# Mutating a nanobody against ribosomal protein eL31

Our target was large ribosomal subunit protein eL31: MAPAKKGGEKKKGRSAINEVVTREYTINIHKRIHGVGFKKRAPRALKEIRKFAMKEMGTPDVRIDTRLNKAVWAKGIRNVPYRIRVRLSRKRNEDEDSPNKLYTLVTYVPVTTFKGLQTVNVDEN

The binder, a nanobody, started with this sequence: QVQLVESGGGLVQPGGSLRLSCAASGFTFSKAMFSWVRQAPGEGFEWVSSILEYGSTADGDSAKGRFTTSRDDAKNTLYLQMSNLQPEDTGVYYCATVVFDGADDDYDSWGQGTQVTVSS

The two are predicted to dock like this:
Amino acid sequence: MAPAKKGGEKKKGRSAINEVVTREYTINIHKRIHGVGFKKRAPRALKEIRKFAMKEMGTPDVRIDTRLNKAVWAKGIRNVPYRIRVRLSRKRNEDEDSPNKLYTLVTYVPVTTFKGLQTVNVDEN
Amino acid sequence: QVQLVESGGGLVQPGGSLRLSCAASGFTFSKAMFSWVRQAPGEGFEWVSSILEYGSTADGDSAKGRFTTSRDDAKNTLYLQMSNLQPEDTGVYYCATVVFDGADDDYDSWGQGTQVTVSS
């Protein structure tokens, strides 16, 4: 049995469910940083990850988790990962004064292989 | 335009402390994430730490337990507080930024660096 809709507007229950979603993706970083000089590879990779999340989740407010930032930087600026598994979570923005009602949190998913990994929906808790 | 200017480097004895600053201009500081990166003589670049636009920090192995990264958005300044410095911490320290301010203000930049020398 699905939970009953919360109080307030009659349509918000379904909109809230559709607004909050989590999916896992594999991002091909190598294609996105091709030709970029060493000093700019990690910053460009982070920019490309944010662009990917903005496109996939439709939110201009994208926040990178610290573990993902570390995953991009930690092996040195020449060794930016060629692929990275991420979890994109679109969430409600608790700041009522924000112009954006939703934001996307991008978190790192550590994997030992990328073979067979596909884009998947992840159940919300 | 976009400028990042590091300062506060110098000569310090082993076990000593330094506070590096990175003054930023030409972009919206509060919407930027920053990283400290260093280069020892004859070596490649090593990531030291990052601070995200929301204040959370991520530290590299070299910084863990010894270095603290902070930001003062009112002064458009990034800081790296270094303690218990050792000779292997010698190098040029750079600040780097990634700014996401929607589609129109998306850029990255590095400063010119400040020299830190740890020697007796």

Let's get our bearings at the site, counting residues sequentially along each chain rather than by an antibody scheme. One target helix carried K39, K40, P43, R44, L46, K47 and R50, a stretch rich in positive charge. Another carried T66, N69, K70, W73 and A74, and a strand supplied R63 and I64.

The nanobody met target W73 with S35 from CDR1 and with V37 and W47 from its framework, while its F45 and W110 rested against target K39 and I77. CDR2 reached the strand and the second helix, and its E53 formed a salt bridge with target R50. CDR3 lay against the first helix.

Each mutant was compared with its parent, meaning the best design up to that point. Keep in mind that the structures were predicted, and every effect reflects a computed assessment of the interface, with nothing measured.

## 1. M33H, L52N and Y107S

We begin with a mutation in each CDR. In the parent, binder M33 lay against target L46 and I64, binder L52 against target T66 and N69, and binder Y107 just grazed target K47.

Predicted binding was weaker, so the parent stayed. The histidine kept target L46 and hydrogen-bonded to N69, but the asparagine only brushed I64 and the serine found no lasting partner. Lost hydrophobic packing may have outweighed the new bond, though we cannot divide the cost among the mutations.

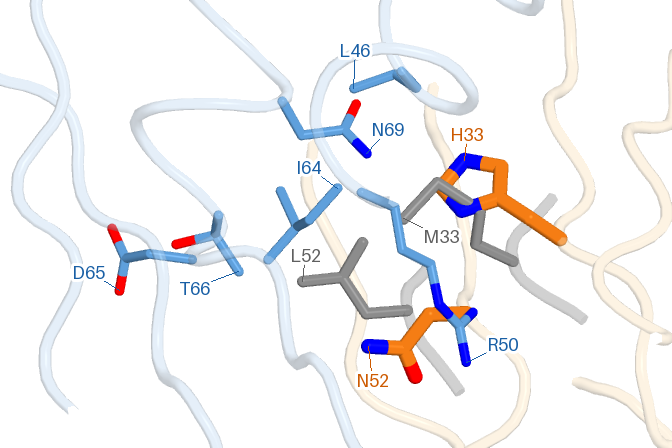
M33H and L52N near target L46, I64, T66 and N69, with old side chains in gray, new ones in orange and target residues in blue. In every panel, a dashed line is a polar contact in that particular model; the text follows the consensus of the predictions, so the two can differ.

## 2. S35D

Now look at binder S35 in CDR1, which both touched target W73 and hydrogen-bonded to it. With aspartate there, the modelled interface deteriorated sharply, and the mutation was dropped.

The nanobody could not be placed with confidence, so we have no new contacts to inspect. A reasonable guess is that burying a charge beside the tryptophan ring cost much more than burying a neutral hydroxyl.

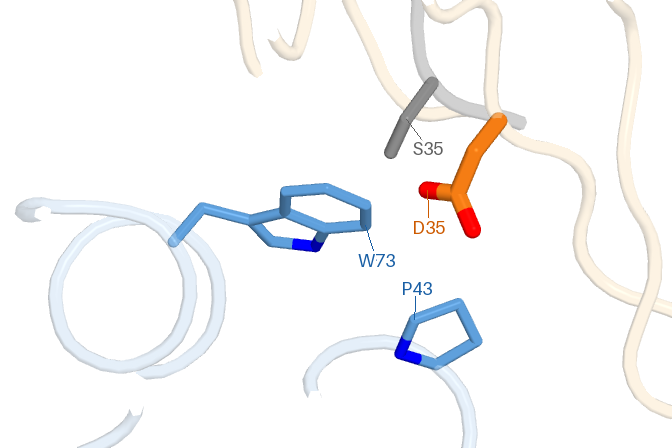
S35D with target P43 and W73.

## 3. M33H, L52N and Y107F

This mutant again replaced binder M33, which touched target L46 and I64, and binder L52, which touched target T66 and N69. Binder Y107, at the edge of target K47, lost only its hydroxyl.

Computed binding went down, and the parent was retained. The histidine scarcely reached target N69, the asparagine bonded to the backbone of target I64, and the phenylalanine still grazed K47. Binder S50 also lost its hydrogen bond to target N69. Keeping a ring at 107 did not rescue the combination, which casts suspicion on the mutations shared with mutant 1.

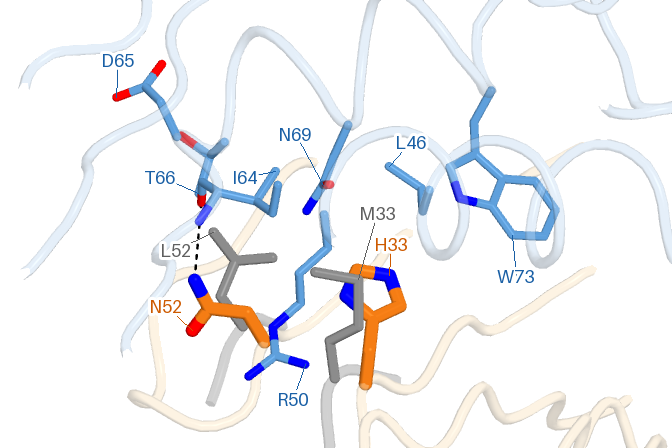
M33H and L52N among target L46, I64, T66, N69 and W73.

## 4. M33F

What about position 33 alone? Here a phenylalanine replaced the binder methionine that sat against target L46 and I64. The modelled interaction got weaker, so the methionine remained.

The ring made only glancing contact with target L46, R50 and N69. Meanwhile, binder Y54 lost its hydrogen bond to target D61, and binder F100 came off target K47. Being hydrophobic was apparently not enough, and this large, rigid ring may have fitted poorly.

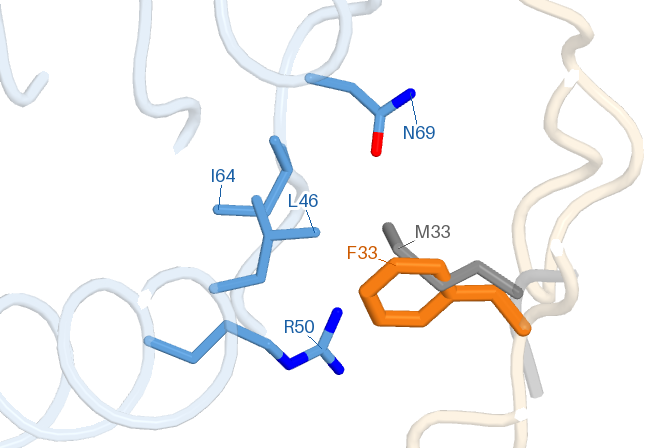
M33F beside target L46, R50, I64 and N69.

## 5. S50T, F100N and D106N

In CDR2, binder S50 hydrogen-bonded to target N69. In CDR3, binder F100 leaned on target K47 and R50, while binder D106 had no stable contact. Changing them together made predicted binding much weaker, and none was kept.

The threonine bonded to target W73 instead of N69, and binder N100 held on to R50 alone. Binder Y54 switched its hydrogen bond from target D61 to the backbone of I64. Either the redirected hydroxyl or the missing aromatic ring could have been responsible.

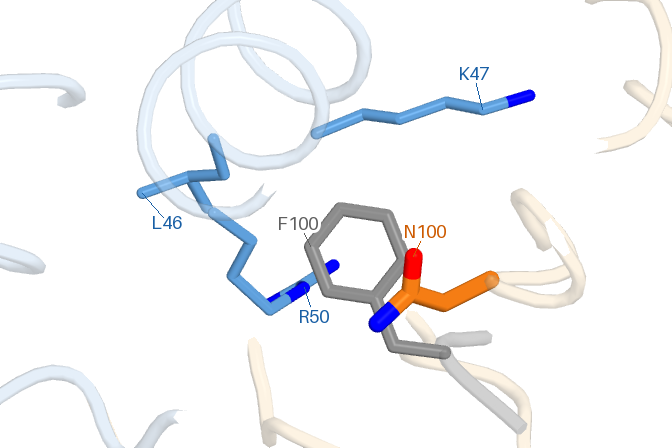
F100N with target L46, K47 and R50.

## 6. S50W

Next, binder S50, the hydrogen-bond partner of target N69, became a tryptophan. Computed binding went down steeply, leaving the parent in place.

No reliable binding geometry emerged. The likely trouble was size, since the largest side chain had to fit where a very small one had been. Both replacements of this serine appeared in much poorer designs, although only this one was tested alone.

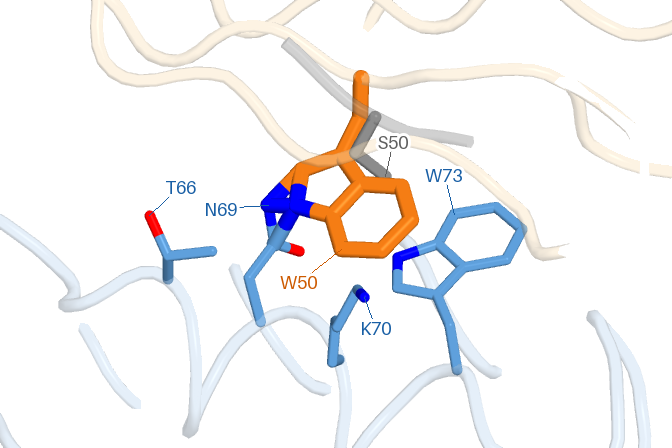
S50W near target T66, N69, K70 and W73.

## 7. F100E

Binder F100 rested on target K47 and R50, and this mutation put a negative charge beside those positive residues. The modelled interface deteriorated, and the phenylalanine stayed.

The glutamate hardly met target R50 and formed no salt bridge. Remember that lysine and arginine offer long stems as well as charged tips. An aromatic ring can lie along those stems, and here that packing seems to have been worth more than an opposite charge.

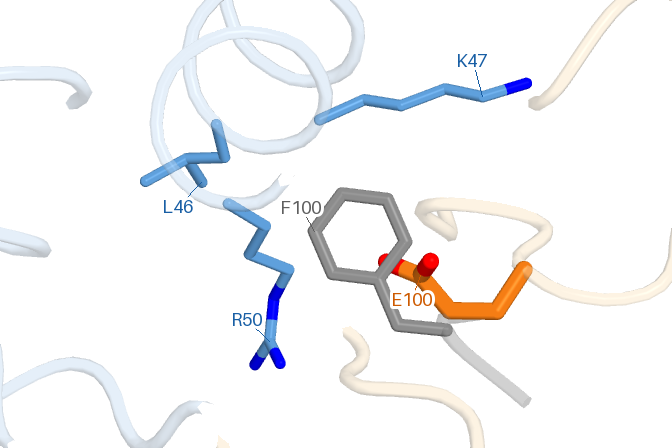
F100E beside target L46, K47 and R50.

## 8. V98Q

Binder V98, in CDR3, touched target P43 and K47. Swapping it for the longer, polar glutamine left predicted binding about the same, and the mutation was not carried forward.

The glutamine kept both contacts, added target L46 and hydrogen-bonded to the backbone of P43. Binder F100 shifted from target K47 to K51 and M54. So new contacts need not bring a gain, perhaps because a buried amide must give up its bonds to water.

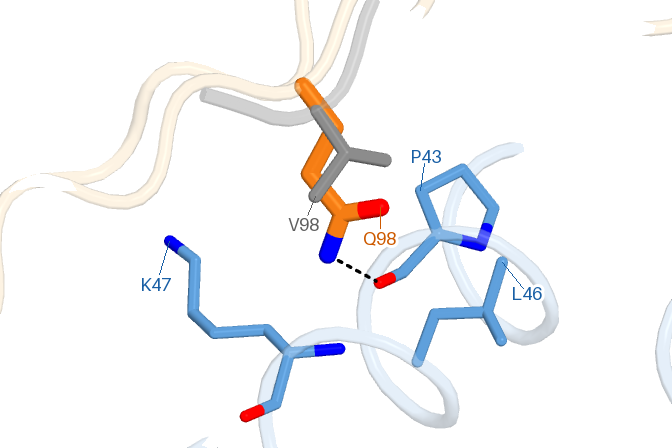
V98Q with target P43, L46 and K47.

## 9. L52N, Y54F and V98I

In the parent, binder L52 covered target T66 and N69. Binder Y54 bonded to target D61 and leaned on R63, and binder V98 met target P43 and K47. With all three replaced, the modelled interaction got far weaker, and the mutant was set aside.

The complex was too uncertain for contacts to explain why. Notice that every mutant containing L52N did worse than its parent. That suggests the leucine was useful, but it was never changed alone.

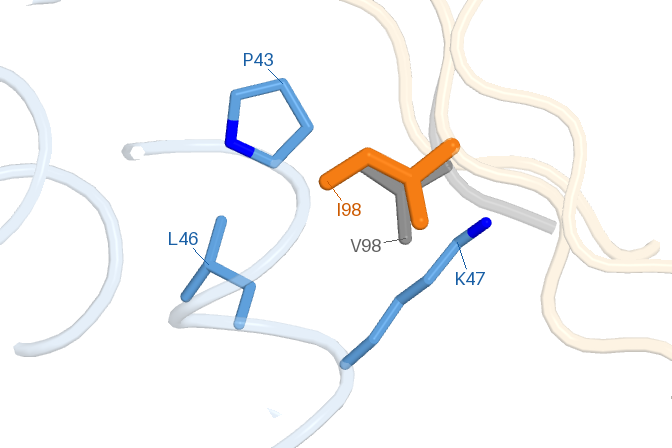
V98I near target P43, L46 and K47.

## 10. S35G

This mutation removed the side chain of binder S35, which packed against target W73 and hydrogen-bonded to it. Computed binding went down by a wide margin, so the serine was kept.

Glycine made no persistent contact, and binder V37 lost its hold on target W73 too. A new salt bridge from binder D106 to target R44 did not compensate. Being small was evidently insufficient, and the serine probably helped seat the tryptophan against the framework.

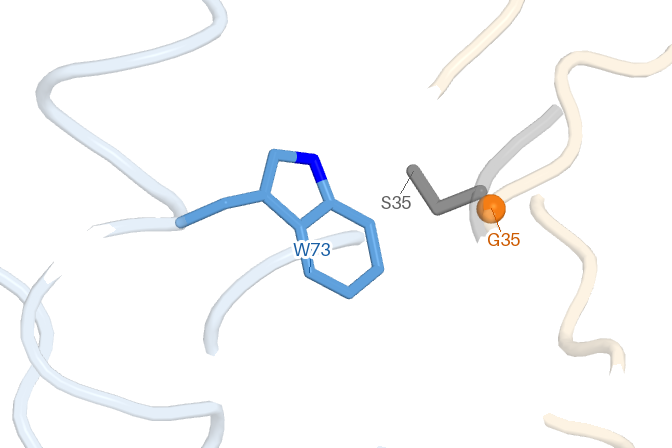
S35G beside target W73.

## 11. M33H, Y107S and D108E

Here binder M33, lying against target L46 and I64, changed along with two CDR3 residues. Binder Y107 only skimmed target K47, and binder D108 only skimmed target K40.

The modelled interface improved, and this mutant became the parent. The glutamate lay along target K40, P43 and R44, forming a salt bridge with R44. The serine hydrogen-bonded to target K47, while the histidine had no settled contact.

Glutamate's extra carbon plausibly brought its charge within reach of the basic helix. Still, D108E was not isolated: mutant 1 shared the other two mutations but also carried L52N.

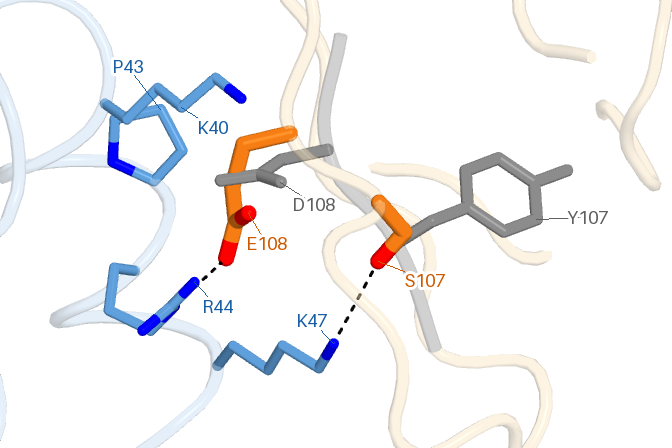
D108E and Y107S with target K40, P43, R44 and K47.

## 12. S35D

In the new parent, binder S35 still touched and hydrogen-bonded to target W73, and aspartate was tried again. Predicted binding was far weaker, and the parent stood.

This time we can see contacts. The aspartate stayed against target W73 but lost the hydrogen bond. Binder W47 came away from target A74 and binder F100 from target L46, although binder H33 gained a bond to target R50. Together with the glycine result, this points to a need for a small, neutral hydrogen-bonding group.

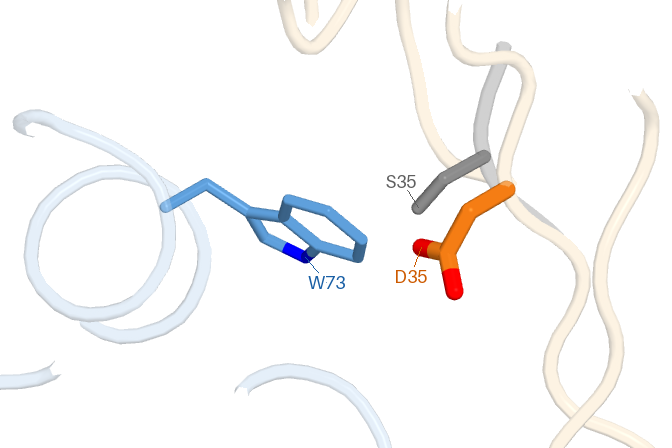
S35D next to target W73.

## 13. A32G

Binder A32, in CDR1, had no regular contact with the target, and this mutation took away its methyl group. The modelled interaction got stronger, so A32G joined the parent.

The glycine made no regular contact either, which leaves the gain unexplained by contacts. Glycine allows backbone angles that alanine disfavors, so it may have let the loop settle differently.

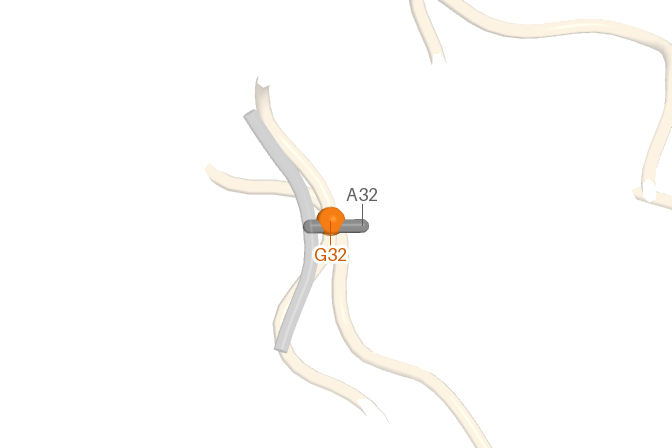
A32G, with no target residue close enough to be drawn.

## 14. F100R

Back to binder F100, still lying on target K47 and R50, and now exchanged for arginine. Computed binding went down, and the mutation was discarded.

The arginine only brushed target R50. Binder V98 picked up target L46, but binder E108 lost its packing on target K40. Charge repulsion may have contributed. Since glutamate also did worse here, however, the simpler reading is that both lacked the phenyl ring's packing.

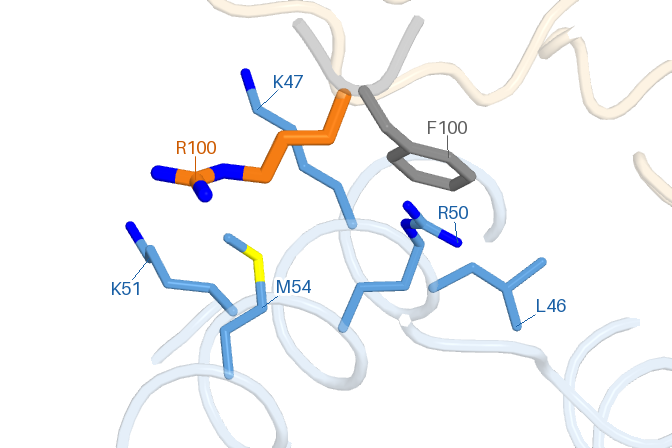
F100R among target L46, K47, R50, K51 and M54.

## 15. Y54H

In this parent, binder Y54 rested on target R63 without its earlier bond to D61. A histidine in its place left the modelled interface essentially unchanged, and the tyrosine was retained.

The smaller ring had no consistent contact with the target. Giving up R63 at so little cost suggests that this contact contributed little.

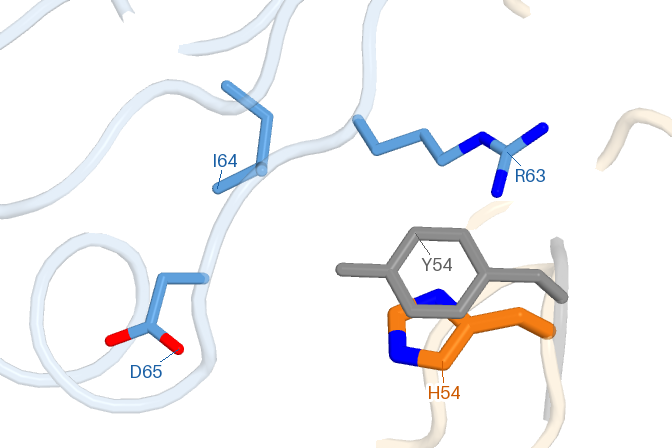
Y54H near target R63, I64 and D65.

## 16. D105E

Binder D105, in CDR3, made only marginal contact with target K40 and R44. When it was lengthened to glutamate, predicted binding held roughly level, and the parent stayed.

The new side chain merely grazed target K47. Chemically this was the same substitution as D108E, but it produced no salt bridge, presumably because position 105 was less well placed against the helix.

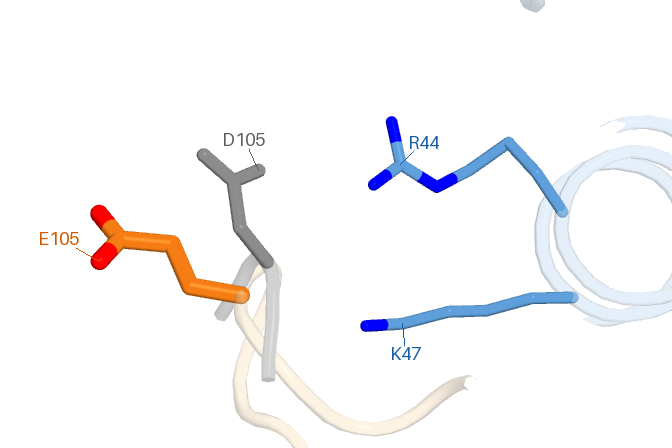
D105E with target R44 and K47.

## 17. Y54W

Now binder Y54, against target R63, received the larger ring of tryptophan. The modelled interaction was about as strong as before, so the mutation was not adopted.

Tryptophan rested on target R63 just as tyrosine had. With neither a smaller nor a larger ring making much difference, this position looked tolerant, at least among aromatic residues.

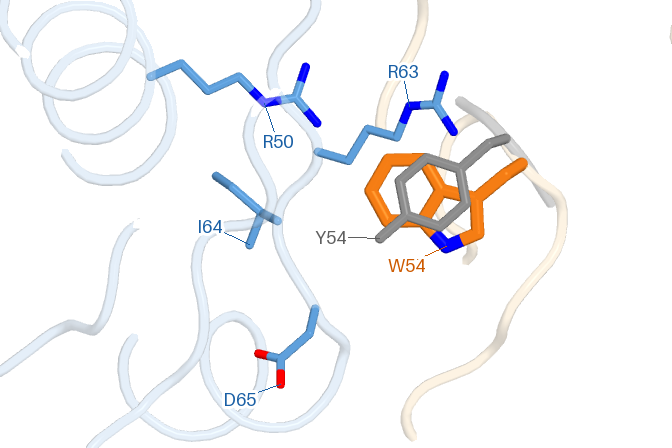
Y54W beside target R50, R63, I64 and D65.

## 18. D101Y

Binder D101 sat next to F100 in CDR3, with no sustained target contact. On changing it to tyrosine, computed binding went up, and the mutation was kept.

The tyrosine had no sustained contact of its own, and the differences lay elsewhere. Binder H33 now packed against target R50 and hydrogen-bonded to it, binder L52 gained target I64, and binder S107 lost its bond to target K47. The benefit was probably indirect, perhaps through a change in how the loops sat together.

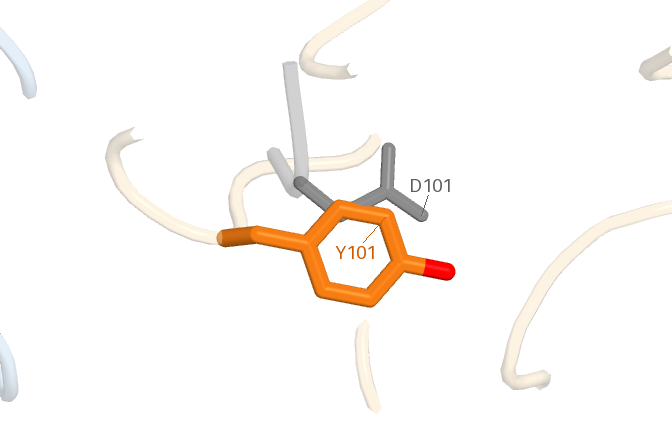
D101Y, with no target residue near enough to be shown.

## What this target wants from a binder

Mutant 18 was the best design overall, carrying A32G, M33H, D101Y, Y107S and D108E. Its interface was modelled with confidence, and its predicted binding was much stronger than that of the starting nanobody.

Here is its sequence: QVQLVESGGGLVQPGGSLRLSCAASGFTFSKGHFSWVRQAPGEGFEWVSSILEYGSTADGDSAKGRFTTSRDDAKNTLYLQMSNLQPEDTGVYYCATVVFYGADDDSESWGQGTQVTVSS

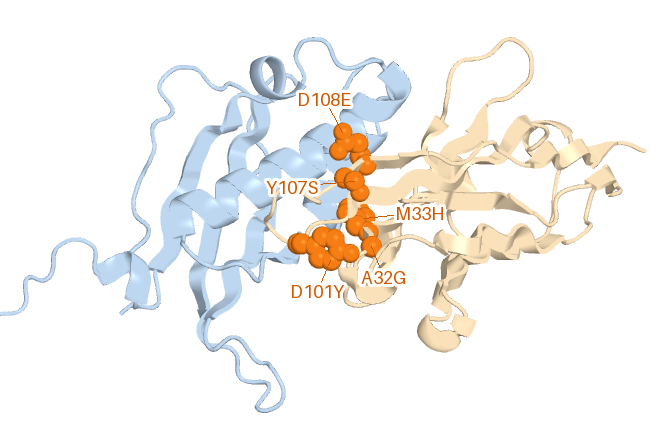
The whole final complex, with the target in pale blue, the binder in pale orange and the side chains that differ from the start as orange spheres.

So what should you take away? Around target W73 and N69, the predictions favored small, neutral hydrogen-bonding residues, namely the serines at binder positions 35 and 50. Binder V37, F45, W47 and W110 supplied hydrophobic packing, and binder E53 paired with target R50, though none of these was tested by mutation.

Along the target's basic helix, the predictions favored an aromatic ring at binder position 100, which ended up against target R50, K51 and M54, as well as V62 in the strand. They also favored the combination that brought in binder E108, finally salt-bridged to target R44 and K47, and binder H33, finally hydrogen-bonded to target R50 and N69. Binder positions 54, 98 and 105 tolerated the single changes tried, while glycine at 32 and tyrosine at 101 helped without steady contacts of their own.

As for what to avoid in the binder, the predictions went against aspartate or glycine at 35, bulk at 50, phenylalanine at 33 and, less certainly, asparagine at 52. They also went against either charge at 100. Even on this positive surface, an acid was no substitute for a well-placed ring.